# Edits to an antibody Fv against a NIPSNAP domain-containing protein

The target was a NIPSNAP domain-containing protein from Microbacteriaceae.

Target sequence, possibly a single domain: MNGAVVEIRRYIAHPGKRAELAKYMDRVVIPFVQARGVEVTASLLDQTDENAYIWIRSFQDESDRERKYEAIYQNPEWVETIAPVVSGLMDFDRAVITIASPTIE

Starting Fv, with heavy (HC) and light (LC) chains each numbered sequentially: VH: QVQLQQPGADLVRPGVSVKLSCKASGYISEKNALNWVKQRPGQGLEWIGMIYAGRRIIRLSQKFKDKATLTVDKSSSTAYMQLSSPTSEDSAVYYCARGAEDSYLMVYWGQGTLVTVSA VL: DIVLTQSPASLTVSLGQRATISCRASKSLYHLFYNPLEWYQQKPGQPPKLLIYRASKLESGIPARFSGSGSRTDFTLTINPVEADDVATYYCQQIFFLTHTFGGGTKLEIK

In silico complex, binder last:
């Protein structure tokens, strides 16, 4: 199958904010994206970097990823409520997003 | 096709609040975000605010938080913006705009209401 | 408190030439592979019209001679080739973190 896409997202929380970030991700962000069809396979705390939070989401292909991006990031709740809270908890400029193809089905 | 109907003009006395209307040709659902934009003659665009009723989200720019009040009447498919205590600085064209459901984008625009605040 | 600075304030081009309009944000707009920067066209006597969203995505029904590019703080609207129907003022807009700001506008004229 040409196209299955995995996104590995590494966020750097502001100092002292990682626990709050993980809680908000688990309680708000993850349910929000799941309601829009996104498969979330992991929500993780980095054991080496106390500020790093990692989560993983999957898409059927790049077209599915693009469609779900529009549904999430154009939503007024994302723009007016969720993104502002997240930006207070992490540094968007330090986020690393890796787009990958799975090797194991 | 979405059409947003606004009255063409409204003459307003200083200090007398005015309520501008924006009627959708179809249904205004709780998933529609309604935006309001101000433009003074010969000037640029200023975003006033947005109402997204399905999540009870109302956002006003800081400049307009004490000037504008946004509401939606779903039974009449009409959005409203009330301007309190108008002054000559409030004389402008006021547009309403919306996009697809669950989108902040301003794809469909009304023709605007020219508000003139007379002395 | 994000300021969008458009340049130039006005430009004049010949039909068939390329027009380039810049929008600079006072702070990075990038977050999570997303730049919430829109471009609008406004012709005299008309409401604004959405051209480009997410910095580079062409809105449905907009001719392919319009394109957007850029990321973070520096964004560009390109019109190529310029046609007579393009006489208008162009605005960028950002929607980020409780601030919703338009740029000051760029007026396009044809000589």

All structures and binding outcomes here were predicted computationally rather than measured.

## The CDR3 loops, CDR-H2 and their neighbours

In silico, HC S103P/L105M with LC F97M lowered affinity sharply relative to the starting design. HC S103 had hydrogen-bonded to target Q74, HC L105 had rested against that same residue, and LC F97 had covered target S87 and F92. The mutant could not be placed reliably, so its contacts were unknown. Losing the serine hydroxyl, stiffening CDR-H3 or removing the aromatic ring could each have contributed.

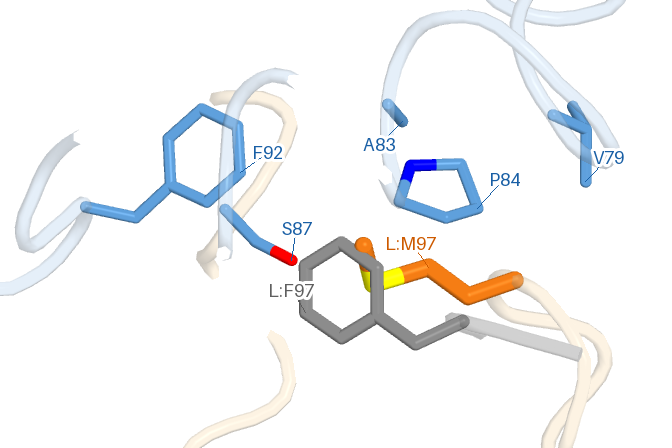
LC F97M near target P84, S87 and F92, with the old side chain gray, the new one orange and target residues blue. The close-ups each come from a single predicted structure, whose polar contacts are dashed; the description keeps to bonds found in a majority of the models.

The predicted outcome of HC M50H/R59H with LC F33W was a large loss of binding. HC M50 had lain against target P76 and E80, HC R59 had formed a salt bridge with E80, and LC F33 had touched target I97. No trustworthy complex emerged. Histidine, shorter than arginine and mostly neutral, was probably a poor partner for the glutamate.

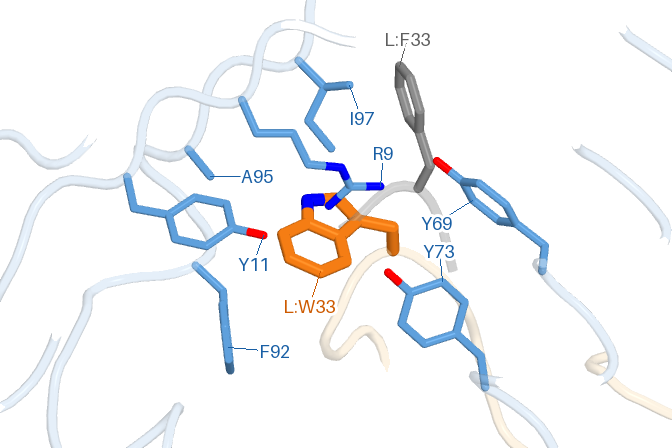
LC F33W among target Y69, Y73, F92 and I97.

The LC F97W/H100N mutant was dropped, as it was predicted to bind worse. LC W97 retained contact with target S87 but not F92, and LC N100 lost the histidine's hydrogen bond to target E80. Either loss might have mattered, and the larger ring gained no new partners.

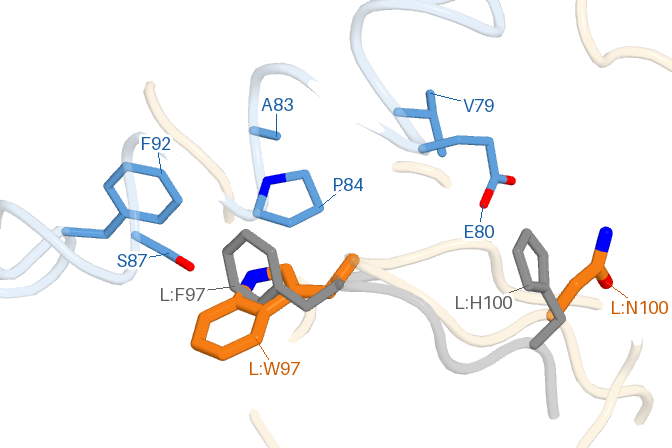
LC F97W/H100N beside target E80, S87 and F92.

In silico, HC R59T/L105E with LC K57R greatly reduced affinity. HC T59 hydrogen-bonded to target E80 but lacked arginine's salt bridge and its bond to that residue's backbone. HC E105 replaced packing on target Q74 with a hydrogen bond, while HC S103 lost its own bond there. LC R57 preserved the salt bridge to target E66, making the HC edits the likelier cause.

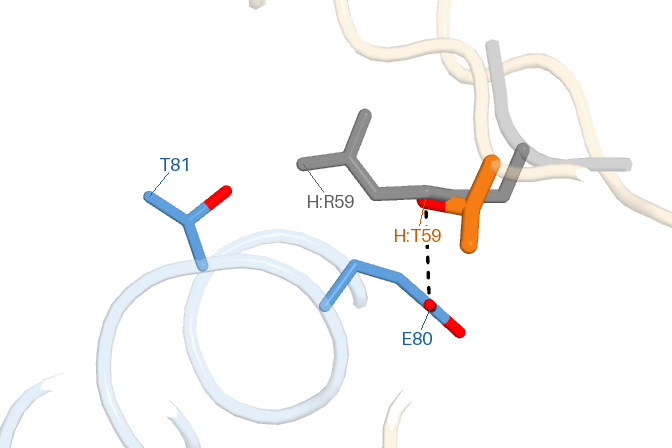
HC R59T next to target E80 and T81.

The computed outcome of HC Y104D with LC K57P/F97N was a severe loss of binding. HC Y104 had packed against target Q74 and V79, LC K57 had paired with target E66, and LC F97 had met target S87 and F92. The new arrangement was too uncertain to interpret, but removing two aromatic rings and a complementary charge plausibly cost both packing and attraction.

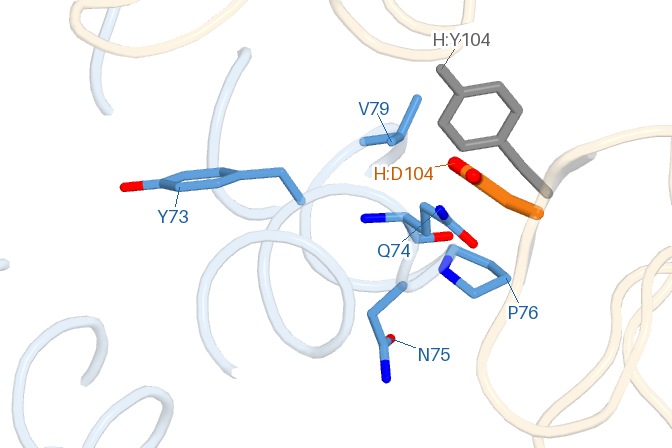
HC Y104D, overlaid on the earlier design's pose, near target Q74, P76 and V79.

## CDR-L1 and the surrounding loops

In silico, HC R55K with LC L32D raised affinity, and this mutant became the running best. LC L32 had simply leaned on target Y11 and F92. The aspartate stayed against F92, formed a salt bridge with target R9 and hydrogen-bonded to target Y11 and Y73. This aromatic site thus offered a charge and hydroxyls that leucine could not use. Nearby, LC F33 gained contact with target Y69. HC K55 kept the salt bridge to target E77 without the arginine's close approach to target R36, so reduced repulsion may also have helped.

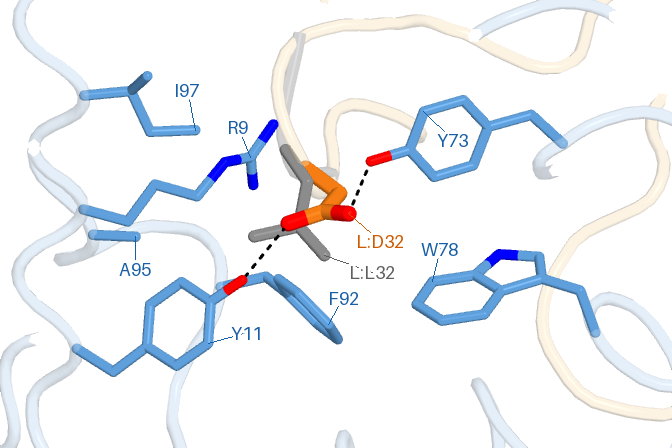
LC L32D surrounded by target R9, Y11, Y73 and F92.

The predicted result of LC Y34K/Y53W was a large loss of binding. LC Y34 had packed against target Y73 and hydrogen-bonded to target W78, whereas lysine only grazed Y73. At framework position LC 53, tryptophan stayed against target E70 but lost tyrosine's hydrogen bond. LC D32 also lost its bond to target Y11, suggesting that the disturbance spread along CDR-L1.

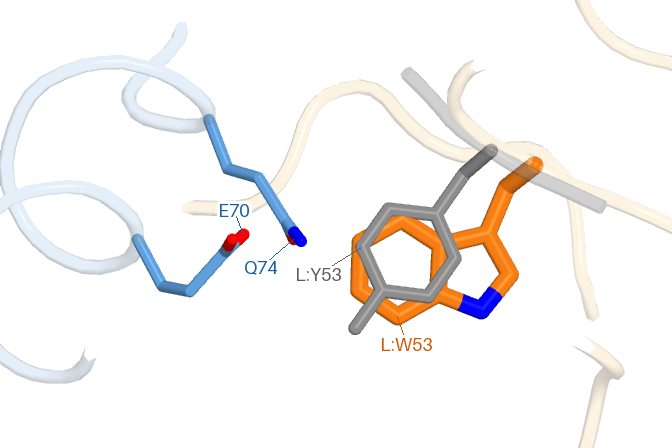
LC Y53W beside target E70 and Q74.

The mutant combining HC Y52V/D102W with LC D32F was discarded, with far weaker binding predicted. HC Y52 had rested on target P76, and HC D102 had only skirted the target. No dependable pose was obtained. Phenylalanine could not have reproduced the polar bonds of LC D32 to target R9, Y11 and Y73, although the HC edits may have shared responsibility.

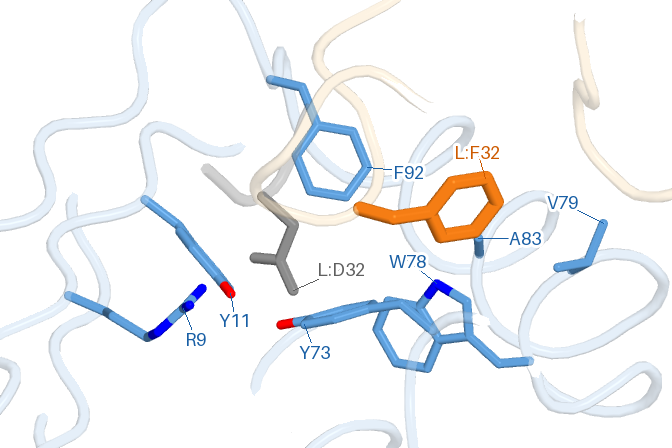
LC D32F, overlaid on the earlier design's pose, near target R9, Y11 and Y73.

In silico, LC D32Y/F33R/Y34F lowered affinity. LC Y32 packed among target Y73, W78 and F92 but gave up the aspartate's salt bridge and hydrogen bonds. LC R33 lost the ring's contacts with target Y69, I97 and I99 and brought positive charge near target R65, probably a repulsive pairing. LC F34, lacking a hydroxyl, no longer bonded to target W78.

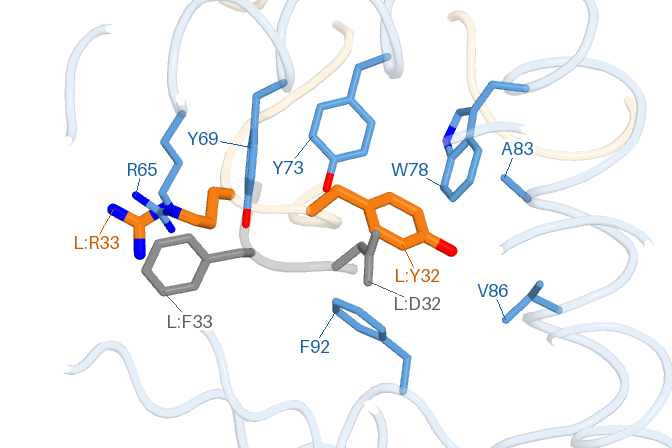
LC D32Y/F33R with target R65, Y69, Y73, W78 and F92.

The modelled outcome of LC F33D/F96Y/L98S was a gain in binding, and all three edits entered the running best. LC D33 exchanged hydrophobic contact with target I97 and I99 for a salt bridge to target R65 and a hydrogen bond to target Y69, despite lying near the acidic target E7. LC S98 traded leucine's packing on target P84 for a main-chain hydrogen bond with target V79. LC 96 had no persistent contact before or after. The new polar bonds were a plausible explanation, though no edit was isolated.

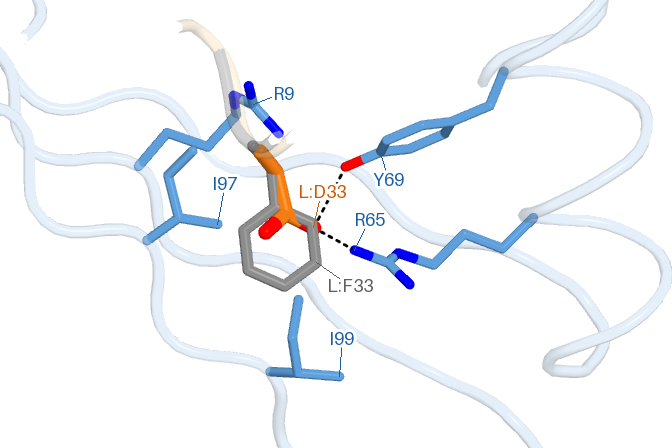
LC F33D near target R65, Y69, I97 and I99.

The LC Y30L/D32L/D33F mutant was predicted to bind worse and was set aside. Restoring the original residues at LC 32 and 33 gave packing on target Y11, F92, Y69 and I97 but removed the salt bridges to target R9 and R65. LC 30 went from marginal contact to none that lasted. This supported the inference that the patch preferred carboxylates to hydrophobic groups.

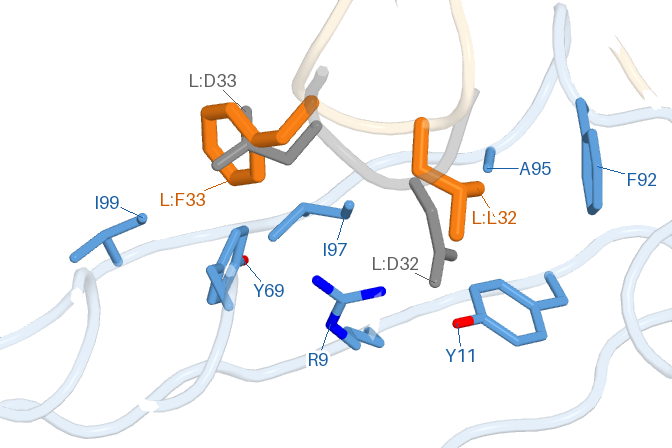
LC D32L/D33F among target R9, Y11, Y69, F92 and I97.

In silico, LC Y30H/R54E/F97V reduced affinity. LC R54 had formed salt bridges with target E66 and E70. Glutamate hydrogen-bonded to target Q74 but placed like charge beside E70. LC V97 reached only target P84, where phenylalanine had also spanned A83, S87 and F92, and LC 30 remained peripheral. The charge reversal and the smaller hydrophobic surface were both credible causes.

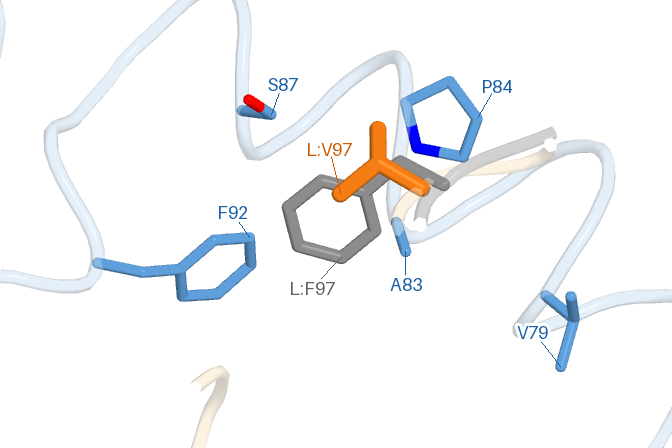
LC F97V against target A83, P84, S87 and F92.

## CDR-H3 and the interface rim

The predicted outcome of HC D102N/Y104V with LC H31V was stronger binding, making this mutant the running best. HC V104 kept the main-chain hydrogen bond to target Q74 and the packing on Q74 and V79, and also reached target P76. A compact nonpolar side chain apparently sufficed there. HC N102 remained marginal, and LC V31 met target F92 as histidine had. Elsewhere, LC Y30 gained packing on target F92 and LC R54 on target Q74, while HC S103 lost its hydrogen bond. A closer overall fit may have accounted for the gain.

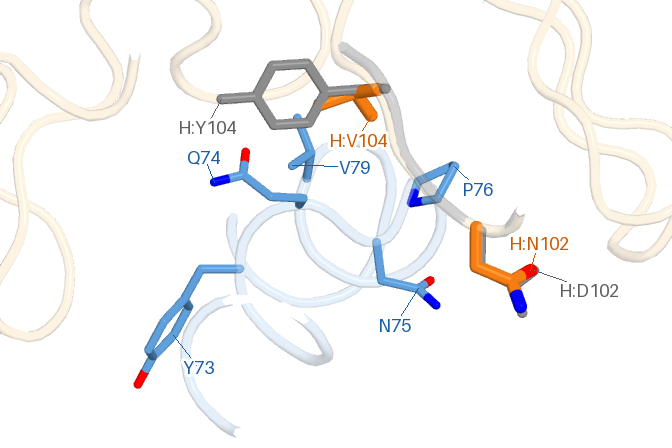
HC D102N/Y104V alongside target Q74, N75, P76 and V79.

The mutant carrying HC E101D with LC Y30I/V31I was not kept, since its computed binding was worse. HC 101 made no stable contact in either form. LC 30 shifted from target F92 to D93, and the larger LC I31 added contacts with target Y73 and W78. Its neighbour LC D32 gained packing on target Y11 but lost that on W78, along with a backbone hydrogen bond to target R9, possibly reflecting crowding.

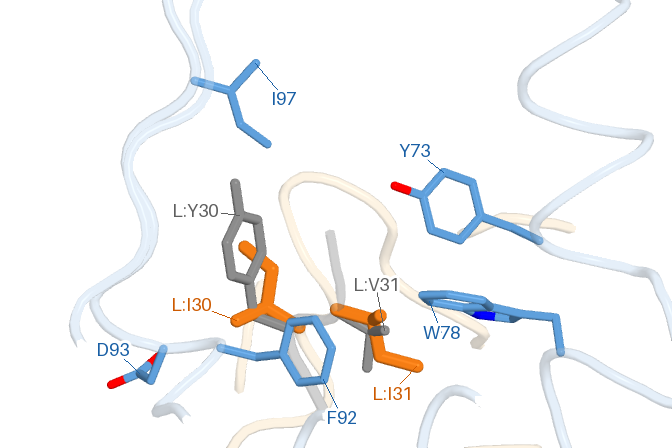
LC Y30I/V31I near target Y73, W78, F92 and D93.

In silico, HC A53P/A100E with LC T99P left affinity essentially unchanged, and the running best stood. None of these positions engaged the target consistently before or after. Changes elsewhere may have balanced out: HC S103 and LC S98 gained hydrogen bonds to target Q74 and E80, respectively, while LC D32 lost some of its contact with target R9 and W78.

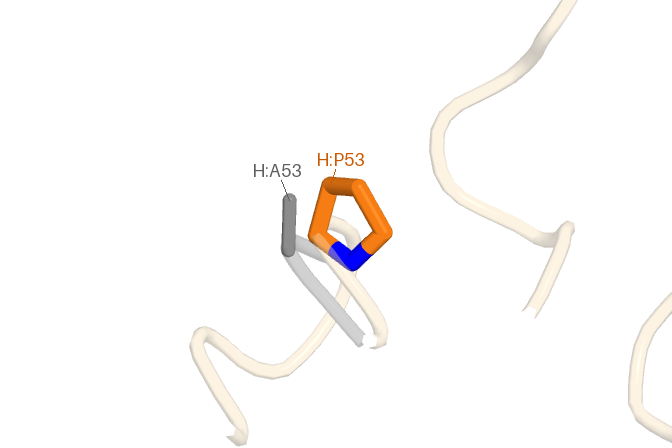
HC A53P, with no target residue close enough to be drawn.

The predicted outcome of HC I58L with LC Y30I was no real change in binding, so neither edit was retained. HC 58 had no lasting contact in either form, and LC I30 again favoured target D93 over F92. LC D32 again lost some contact with target R9 and W78, while LC S98 gained bonding to target E80. The tolerance of LC Y30I here suggested that HC E101D or LC V31I lay behind the earlier loss.

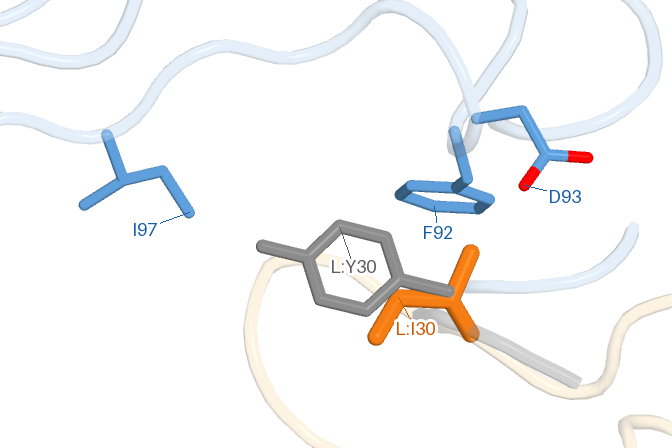
LC Y30I beside target F92, D93 and I97.

## The whole interface

The best design carried HC R55K/D102N/Y104V and LC H31V/L32D/F33D/F96Y/L98S. Its complex was modelled with confidence, and it was predicted to bind far better than the starting Fv.

Best design: VH: QVQLQQPGADLVRPGVSVKLSCKASGYISEKNALNWVKQRPGQGLEWIGMIYAGKRIIRLSQKFKDKATLTVDKSSSTAYMQLSSPTSEDSAVYYCARGAENSVLMVYWGQGTLVTVSA VL: DIVLTQSPASLTVSLGQRATISCRASKSLYVDDYNPLEWYQQKPGQPPKLLIYRASKLESGIPARFSGSGSRTDFTLTINPVEADDVATYYCQQIYFSTHTFGGGTKLEIK

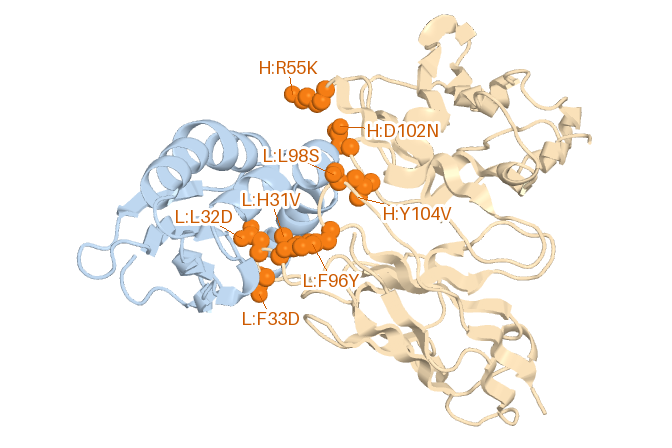
The final complex, with the target pale blue, the binder pale orange and side chains differing from the start as orange spheres.

Because edits always came in groups, preferences at single positions remained inferences. The predictions most consistently favoured aspartates at LC 32 and 33, facing target R9 and R65 and the adjacent tyrosines. Opposite the target's glutamates they favoured basic residues: LC R54 and K57 near target E66 and E70, HC K55 at target E77, and HC R59 at target E80. They also favoured hydrogen-bonding tyrosines at LC 34 and 53, phenylalanine at LC 97 against target A83, P84 and S87, and compact valines at HC 104 and LC 31.

The predictions disfavoured designs with hydrophobic or aromatic residues at LC 32, arginine at LC 33, acidic residues at LC 54 or HC 104 and 105, shorter side chains at HC 59, or any tested replacement of LC F97.